Student: The target is a helix-turn-helix domain-containing protein from Neisseriaceae.

Target sequence: MQLNDKVRALRKFHDFSQEEMAAKLGMSTYGYAKIERGIRRLDIPKLNEIAAIFEMDLVELLNFDVEKTMNLIHENKQSIIYHYQINKDSSQNTYIGASELEHEIEKLQLTIAHLNEKLTEKEQQIQQITAQKDREIALLQDLVHTLKQR

Starting binder: SRLRRRRRRRLLRAMRRYAEAEQRVQEAFASGSQKLMAEAVKEAVEAADELLQAMKQVFFPSDAEEEEDQ

Computed backbone of the complex, before any changes:
Amino acid sequence: MQLNDKVRALRKFHDFSQEEMAAKLGMSTYGYAKIERGIRRLDIPKLNEIAAIFEMDLVELLNFDVEKTMNLIHENKQSIIYHYQINKDSSQNTYIGASELEHEIEKLQLTIAHLNEKLTEKEQQIQQITAQKDREIALLQDLVHTLKQR
Amino acid sequence: SRLRRRRRRRLLRAMRRYAEAEQRVQEAFASGSQKLMAEAVKEAVEAADELLQAMKQVFFPSDAEEEEDQ
Repeated sequence: MQLNDKVRALRKFHDFSQEEMAAKLGMSTYGYAKIERGIRRLDIPKLNEIAAIFEMDLVELLNFDVEKTMNLIHENKQSIIYHYQINKDSSQNTYIGASELEHEIEKLQLTIAHLNEKLTEKEQQIQQITAQKDREIALLQDLVHTLKQR
Repeated sequence: SRLRRRRRRRLLRAMRRYAEAEQRVQEAFASGSQKLMAEAVKEAVEAADELLQAMKQVFFPSDAEEEEDQ
């Protein structure tokens, strides 16, 4: 998986638009789009900025590979089918799961859980801000009503 | 977006289903039961295919899907 493909996949995973990424990186949307197409080279400082936006360090960003994980899932599926076929004919019980695949799946689950927690926190913050604004509006309405009375 | 949140939720369900299917395959093979192995393999294949599809939607949406999300 090429670096530009990793950045695009992580942006979509985090639900950021290209415009949002460009703003976070202090560049034009057109300039950012070149990064995702592999046309614009990235230096180490810019890669660190991108990794930070995705809440990763640089090593985690460089090791991120969804295509590899999908290939491992496909290979494990074929392995399960193969071991079933040989066990059906010979009664051998020789299946061992793929520990690398299990670790990759767990990492994705933790990342998704973290994103869901952040969304819940933002929803709660919006509710608190809305409630505060509603109270402020009610106080101002009461004041206006009082001022219209003699 | 609402659509992207639904895709992530589908992915979480697919990952859980896949982990459970993998566990059943290991248990079925350890048991030596041909019935349990056949059932576990069928579910594991279906869980893997669903997980692959859910991952494609989250990480590699089509251009049309991207436009709908914007």

Everything said here about binding comes from computed structures and outcomes, not measurements.

The first round is p.Gln26Ile/p.Val41Leu. Binder Gln26 rests on target Tyr95, and binder Val41 on target Ile80 and Tyr84. What happens?

Tutor: The pair is predicted to be damaging, so the start remains the incumbent. Leu41 keeps its partners, but Ile26 finds none, and the binder shifts, losing its contacts with target Ile112 and Glu123. Either substitution could be responsible.

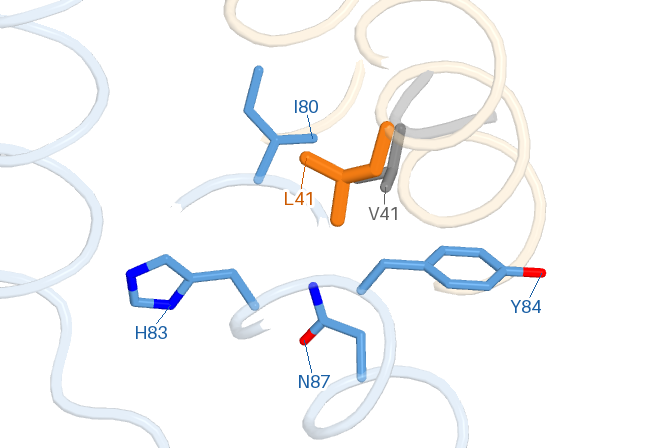
Binder p.Val41Leu near target Ile80 and Tyr84, with the old binder laid onto the new pose (old side chain gray, new orange, target residues blue). The close-ups each come from a single predicted structure, whose polar contacts are dashed; the text follows the consensus of the predictions, so the two can differ.

Student: What about p.Gln26Trp/p.Gly32Ser/p.Ala48Trp? Besides Gln26 on target Tyr95, Gly32 grazes target Asn93 and Ala48 meets target Lys77.

Tutor: It underperforms badly in silico, with no reliable binding arrangement. Tryptophan may be too bulky for an alanine's place, though that substitution isn't isolated.

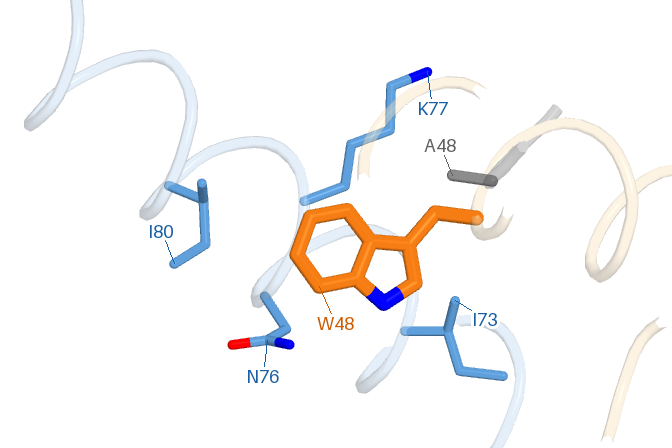
Binder p.Ala48Trp near target Ile73, Asn76, Lys77 and Ile80.

Student: Next is p.Arg4Trp/p.Tyr18Phe/p.Met55Tyr/p.Glu66Asn. On the target, Arg4 pairs with Asp15, Tyr18 touches Ile73 and Leu101 and hydrogen-bonds to Asn76, Met55 meets Thr69 and Met70, and Glu66 pairs with Arg8 and Lys12.

Tutor: This set is predicted to be damaging. Tyr55 additionally reaches target Val66 and Ile73, but the other substitutions remove their salt bridges and hydrogen bond, perhaps outweighing the extra packing.

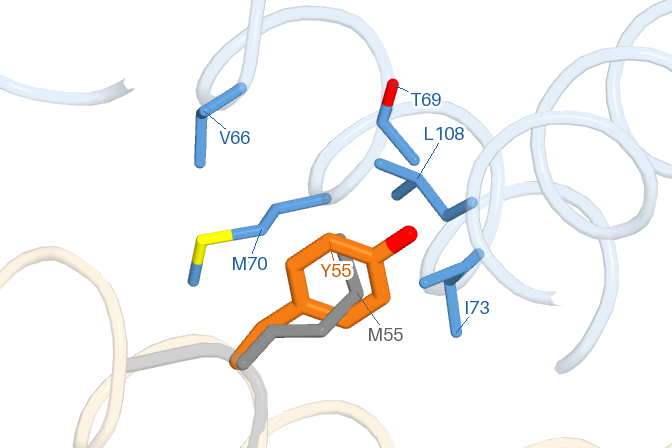
Binder p.Met55Tyr near target Val66, Thr69, Met70 and Ile73.

Student: And p.Ser1Asn/p.Met37Trp? Ser1 makes a backbone hydrogen bond with target Asp15, and Met37 lies against target Tyr84 and Asn87.

Tutor: They are predicted to be tolerated, leaving the incumbent in place. Asn1 loses the bond, while Trp37 adds target His83. The binder shifts, its Leu11 and Leu12 trading target Ile112 for Phe13, so gains and losses may cancel.

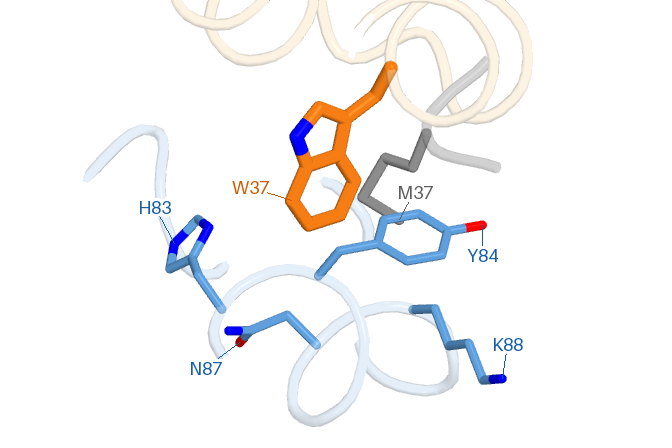
Binder p.Met37Trp near target His83, Tyr84, Asn87 and Lys88.

Student: How does p.Gln34Asn/p.Asp49Tyr/p.Lys56Leu fare? Gln34 skims target Tyr84, Asn87 and Lys88, Asp49 pairs with target Lys77, and Lys56 leans on target Met70.

Tutor: It is predicted to be severely damaging, and no trustworthy complex emerges. Tyrosine cannot replace Asp49's charge, which is one possible cause.

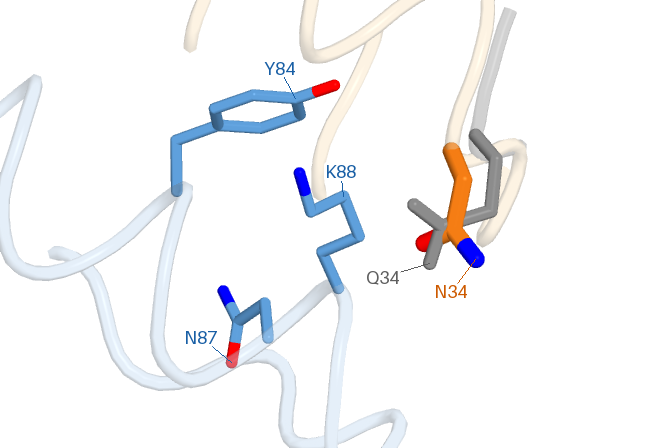
Binder p.Gln34Asn near target Tyr84, Asn87 and Lys88, with the variant laid onto the earlier pose.

Student: Take p.Arg4Trp/p.Met55Leu, where Arg4 pairs with target Asp15 and Met55 covers target Thr69 and Met70.

Tutor: In silico it draws level with the incumbent, which stays. Trp4 lies against target Lys12 and hydrogen-bonds to Asp15, while Leu55 keeps only target Met70. Arg4's salt bridge seems replaceable, suggesting that round three's trouble lies with its other substitutions.

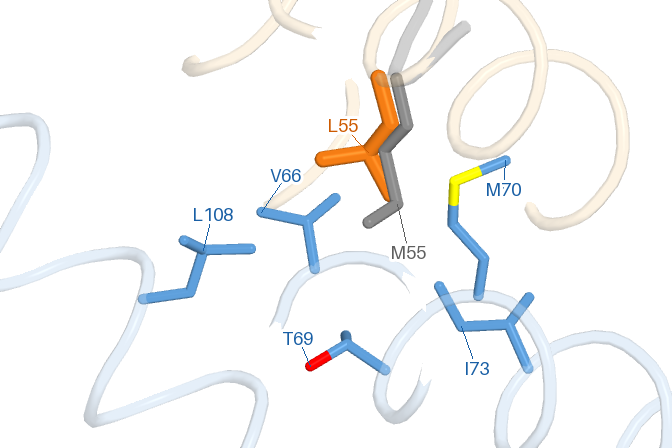
Binder p.Met55Leu near target Val66, Thr69, Met70 and Ile73.

Student: What of p.Val45Ala/p.Pro61Thr? Val45 touches target Lys77 and Ile81, and Pro61, in a loop, touches target Lys12.

Tutor: This variant outperforms in silico and becomes the incumbent. Ala45 keeps only target Lys77, while Thr61 makes a backbone hydrogen bond with target Lys12 and binder Asp63 pairs with target Arg11. Replacing rigid proline may let the loop settle, though the substitutions aren't separated.

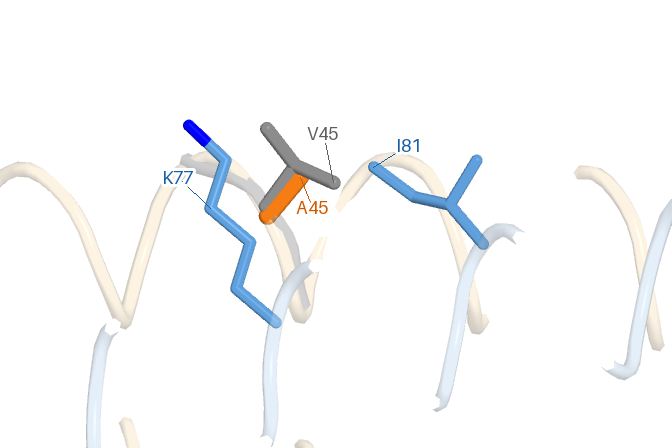
Binder p.Val45Ala near target Lys77 and Ile81.

Student: Then p.Gln26Lys/p.Met37Ile? Gln26 sits on target Tyr95, and Met37 on target Tyr84 and Asn87.

Tutor: The pair is predicted to be tolerated and isn't carried forward. Lys26 adds a salt bridge to target Glu102, but the shorter Ile37 loses target Asn87, possibly an even trade.

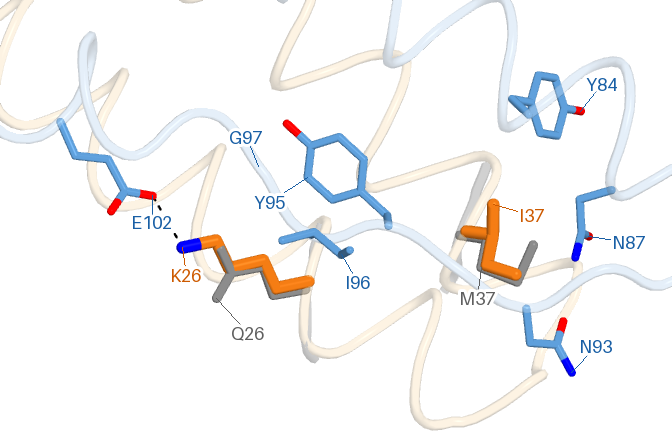
Binder p.Gln26Lys/p.Met37Ile near target Tyr84, Asn87, Tyr95 and Glu102.

Student: Consider p.Arg5Tyr/p.Val41Ile/p.Asp63Thr. On the target, Arg5 touches Leu119 and pairs with Glu123, Val41 meets Ile80, Ile81 and Tyr84, and Asp63 pairs with Arg11.

Tutor: It roughly ties in silico, so the incumbent stays. Both salt bridges go and Ile41 loses target Ile81, but binder Glu66 takes over target Arg11, which may partly compensate.

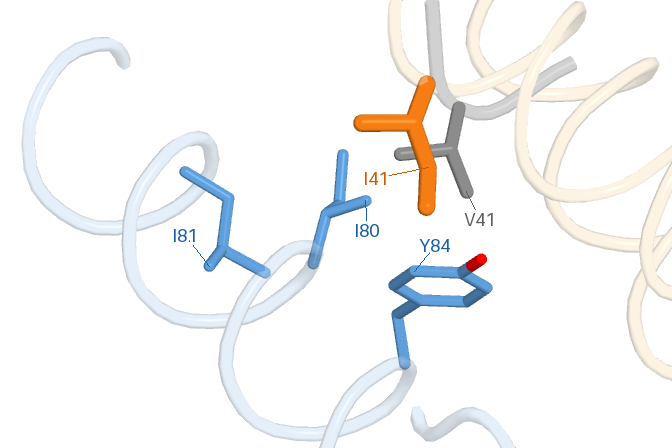
Binder p.Val41Ile near target Ile80, Ile81 and Tyr84.

Student: And p.Ala38Phe/p.Asp49Met/p.Phe60Trp? Ala38 touches target Tyr84, Asp49 pairs with target Lys77, and Phe60 nestles against target Met1, Val66 and Met70.

Tutor: The prediction is heavily damaging, without a dependable placement of the binder. Two side chains grow and Asp49's charge disappears again, so crowding and lost attraction are both plausible.

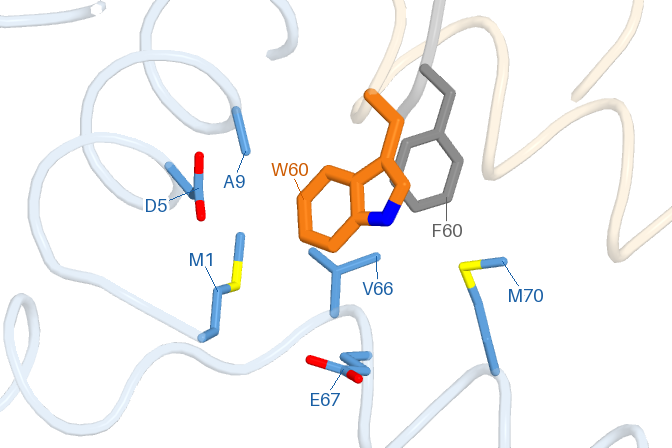
Binder p.Phe60Trp near target Met1, Val66, Glu67 and Met70.

Student: What about p.Leu11Val/p.Ala38Pro/p.Ala48Asp/p.Leu51Asp? Those residues touch target Ile112, Tyr84, Lys77 and Ile73, respectively.

Tutor: It underperforms drastically in silico, and how it would bind is unresolved. Proline disrupts helices, and burying aspartate against isoleucine is costly; either could contribute.

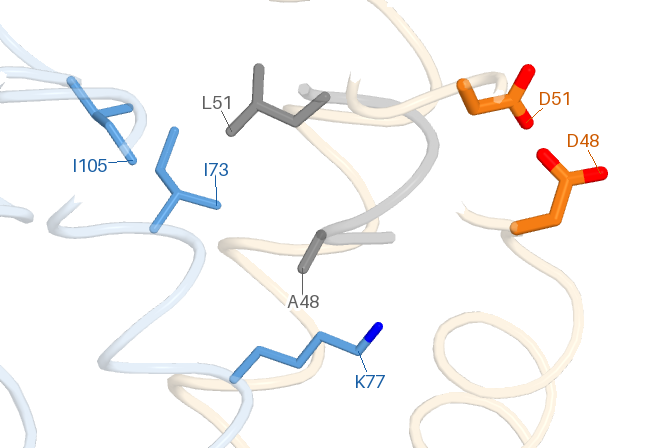
Binder p.Ala48Asp/p.Leu51Asp near target Ile73, Lys77 and Ile105, with the variant laid onto the earlier pose.

Student: Next comes p.Glu22Asn/p.Met37Ile/p.Ala45Val/p.Glu68Ala. Glu22 hydrogen-bonds to target Asn76 and Tyr95 and lies near target Glu102. Met37 touches target Tyr84 and Asn87, Ala45 touches target Lys77, and Glu68 has no lasting partner.

Tutor: The combination is predicted to be advantageous and is the new incumbent. Asn22 still bonds to target Asn76, without a negative charge facing Glu102, plausibly easing repulsion. Val45 regains target Ile81, Ile37 keeps Tyr84, and Ala68 stays free. Binder Arg8 also engages target Asn116, Leu119 and Glu123. No substitution earns sole credit.

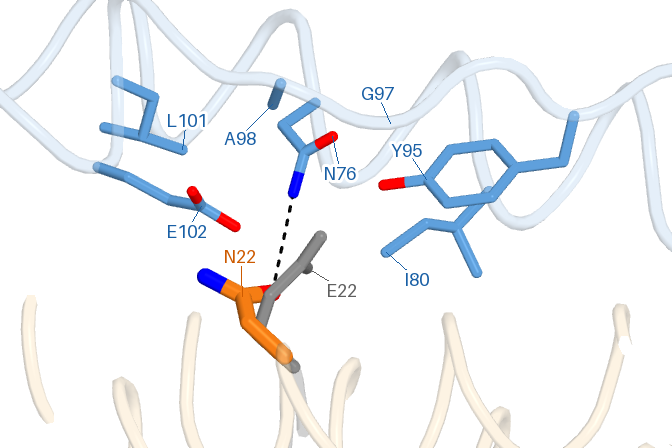
Binder p.Glu22Asn near target Asn76, Tyr95 and Glu102.

Student: How about p.Ile37Ala/p.Leu52Phe? Ile37 meets target Tyr84, and Leu52 spans target Met70 and Ile73.

Tutor: It underperforms in silico. Ala37 still touches target Tyr84, but Phe52 loses target Ile73. Alanine offers less surface, and a flat ring may fit leucine's place poorly.

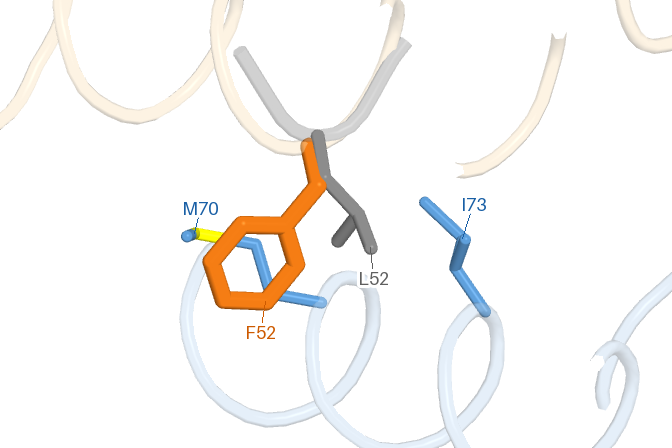
Binder p.Leu52Phe near target Met70 and Ile73.

Student: And p.Leu12Phe/p.Tyr18Phe/p.Leu52Met/p.Ala68Glu? On the target, Leu12 touches Ile112, Ala113 and Asn116; Tyr18 touches Ile73, Leu101 and Ile105 and bonds to Asn76; Leu52 spans Met70 and Ile73. Ala68 touches nothing consistently.

Tutor: These are predicted to be damaging together. Phe12 loses target Asn116, Phe18 cannot bond to Asn76, Met52 swaps target Met70 for His74, and Glu68 stays free. Neither replacement for Leu52 keeps both its partners, hinting that leucine's shape matters.

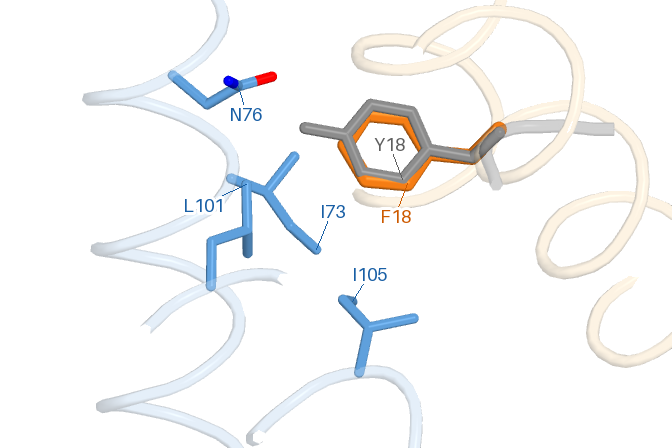
Binder p.Tyr18Phe near target Ile73, Asn76, Leu101 and Ile105.

Student: What does p.Gln26Lys/p.Ala44Gly/p.Glu66Leu do? Gln26 now hydrogen-bonds to target Glu102, Ala44 brushes target Ile80, and Glu66 has no stable partner.

Tutor: It outperforms in silico and takes over as incumbent. Lys26 forms a salt bridge with target Glu102, Leu66 rests on target Asp15, and Gly44 remains marginal. Binder Tyr18 and Asn22 lose their bonds to target Asn76, so those seem dispensable. Lys26 brings no net gain in round eight, so its present neighbours or the accompanying substitutions may matter.

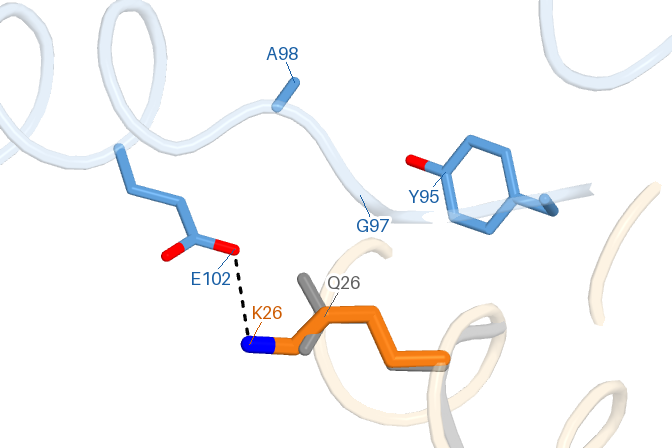
Binder p.Gln26Lys near target Tyr95, Gly97, Ala98 and Glu102.

Student: Now p.Met15Thr/p.Tyr18Trp. Met15 lies along target Leu108, Gln109 and Ile112, and Tyr18 against target Ile73, Leu101 and Ile105.

Tutor: Both together are predicted to be tolerated, and the incumbent stands. Thr15 trades target Ile112 for Ile105 and hydrogen-bonds to Gln109. Trp18 loses target Ile73 but reaches Glu102 and bonds to Asn76. The polar contacts may offset the lost packing.

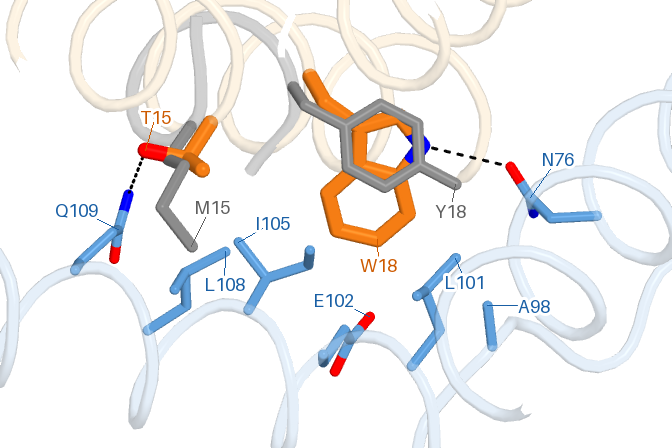
Binder p.Met15Thr/p.Tyr18Trp near target Asn76, Leu101, Ile105, Leu108 and Gln109.

Student: And p.Met15Gly/p.Lys26Gln/p.Val58Phe/p.Thr61Ala? On the target, Met15 covers Leu108, Gln109 and Ile112, Lys26 pairs with Glu102, Val58 touches Phe13, and Thr61 bonds to Lys12.

Tutor: That underperforms sharply in silico. Phe58 adds target Lys12, but Gly15 and Ala61 lose their contacts and Gln26 cannot form the salt bridge. Several anchors go together, and glycine may also loosen the helix.

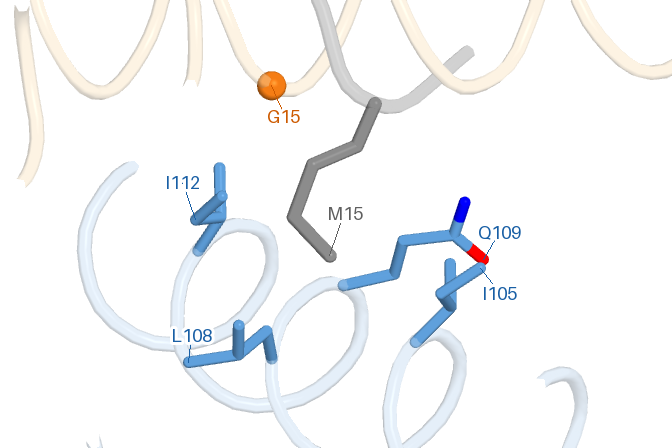
Binder p.Met15Gly near target Ile105, Leu108, Gln109 and Ile112.

Student: What about p.Arg8Lys/p.Phe29Tyr? Binder Arg8 touches target Phe13 and Leu119, bonds to Asn116 and pairs with Glu123. Phe29 sits among target His83, Tyr84, Asn93 and Tyr95.

Tutor: These conservative substitutions are predicted to be damaging. Lys8 keeps target Phe13 but turns from Asn116, Leu119 and Glu123 to Asp15, while Tyr29 only skims its neighbours. Lysine lacks arginine's broad hydrogen-bonding tip, and tyrosine's hydroxyl may not fit.

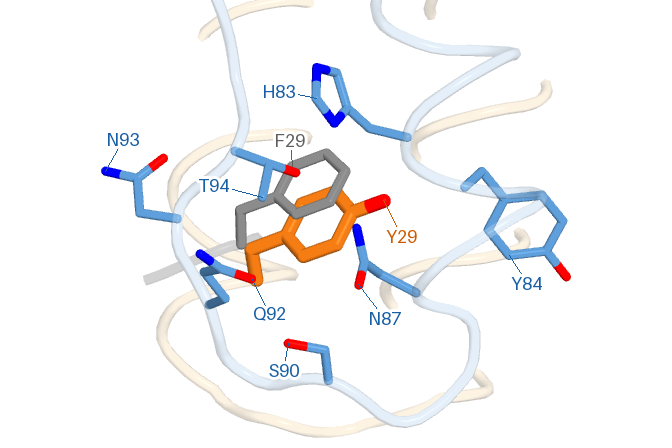
Binder p.Phe29Tyr near target His83, Tyr84, Asn87 and Asn93.

Student: And p.Met15Gly/p.Asn22Tyr/p.Lys26Gln? Met15 covers target Leu108, Gln109 and Ile112, Asn22 grazes target Asn76 and Leu101, and Lys26 pairs with target Glu102.

Tutor: It underperforms in silico. Tyr22 reaches target Gly97 and Glu102 and hydrogen-bonds to Ala98's backbone, apparently too little to replace Met15's packing and Lys26's salt bridge.

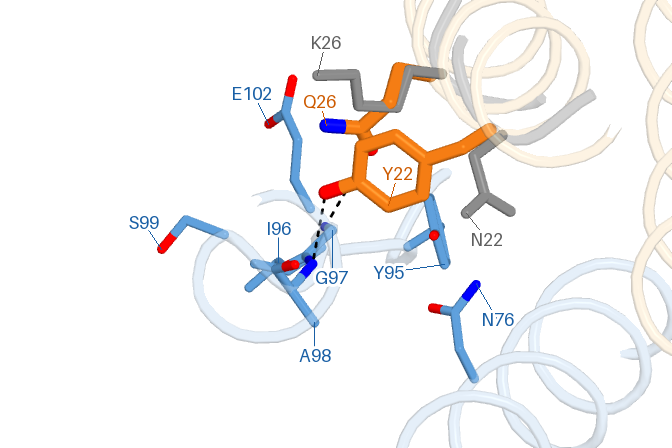
Binder p.Asn22Tyr/p.Lys26Gln near target Tyr95, Gly97, Ala98 and Glu102.

Student: Which design is best overall?

Tutor: Round fifteen's, which far outperforms the start in silico and has a confidently predicted interface. It carries p.Glu22Asn/p.Gln26Lys/p.Met37Ile/p.Ala44Gly/p.Pro61Thr/p.Glu66Leu/p.Glu68Ala, with Val45 restored.

Final binder: SRLRRRRRRRLLRAMRRYAEANQRVKEAFASGSQKLIAEAVKEGVEAADELLQAMKQVFFTSDAELEADQ

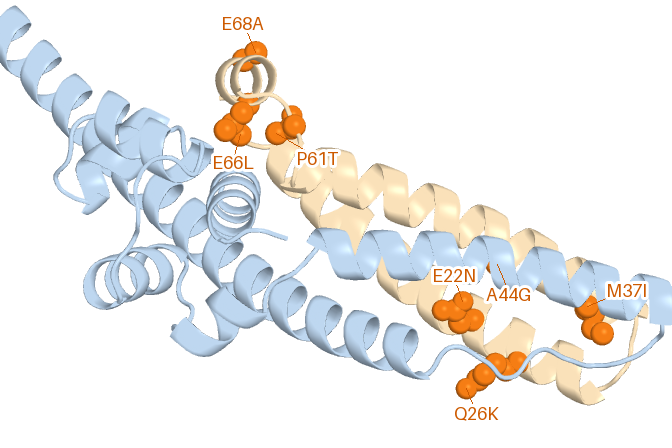
The final complex, with the target pale blue, the binder pale orange and side chains differing from the start as orange spheres.

Student: So what does this target want?

Tutor: The predictions favor a long hydrophobic face on two helices. On the first, binder Leu11, Leu12 and Met15 cover target Ile112, an aromatic residue at 18 meets target Leu101 and Ile105, and Phe29 fits against target His83, Tyr84 and Tyr95. On the second and its following loop, binder Val41, Leu51, Leu52, Met55, Phe59 and Phe60 cover the target's Ile80, Ile73, Met70 and Val66.

Around that face, they favor complementary charges: binder Arg8 with target Glu123, Lys26 with target Glu102, and Asp49 with target Lys77. A neutral residue at binder position 22 and threonine at 61 accompany predicted gains, while positions 4 and 5 look more forgiving.

They disfavor designs with glycine at binder position 15, bulk at Ala38 or Ala48, proline or buried acids in the second helix, or replacements for Asp49 or Leu52. Every round combines substitutions, so each single-position preference remains an inference.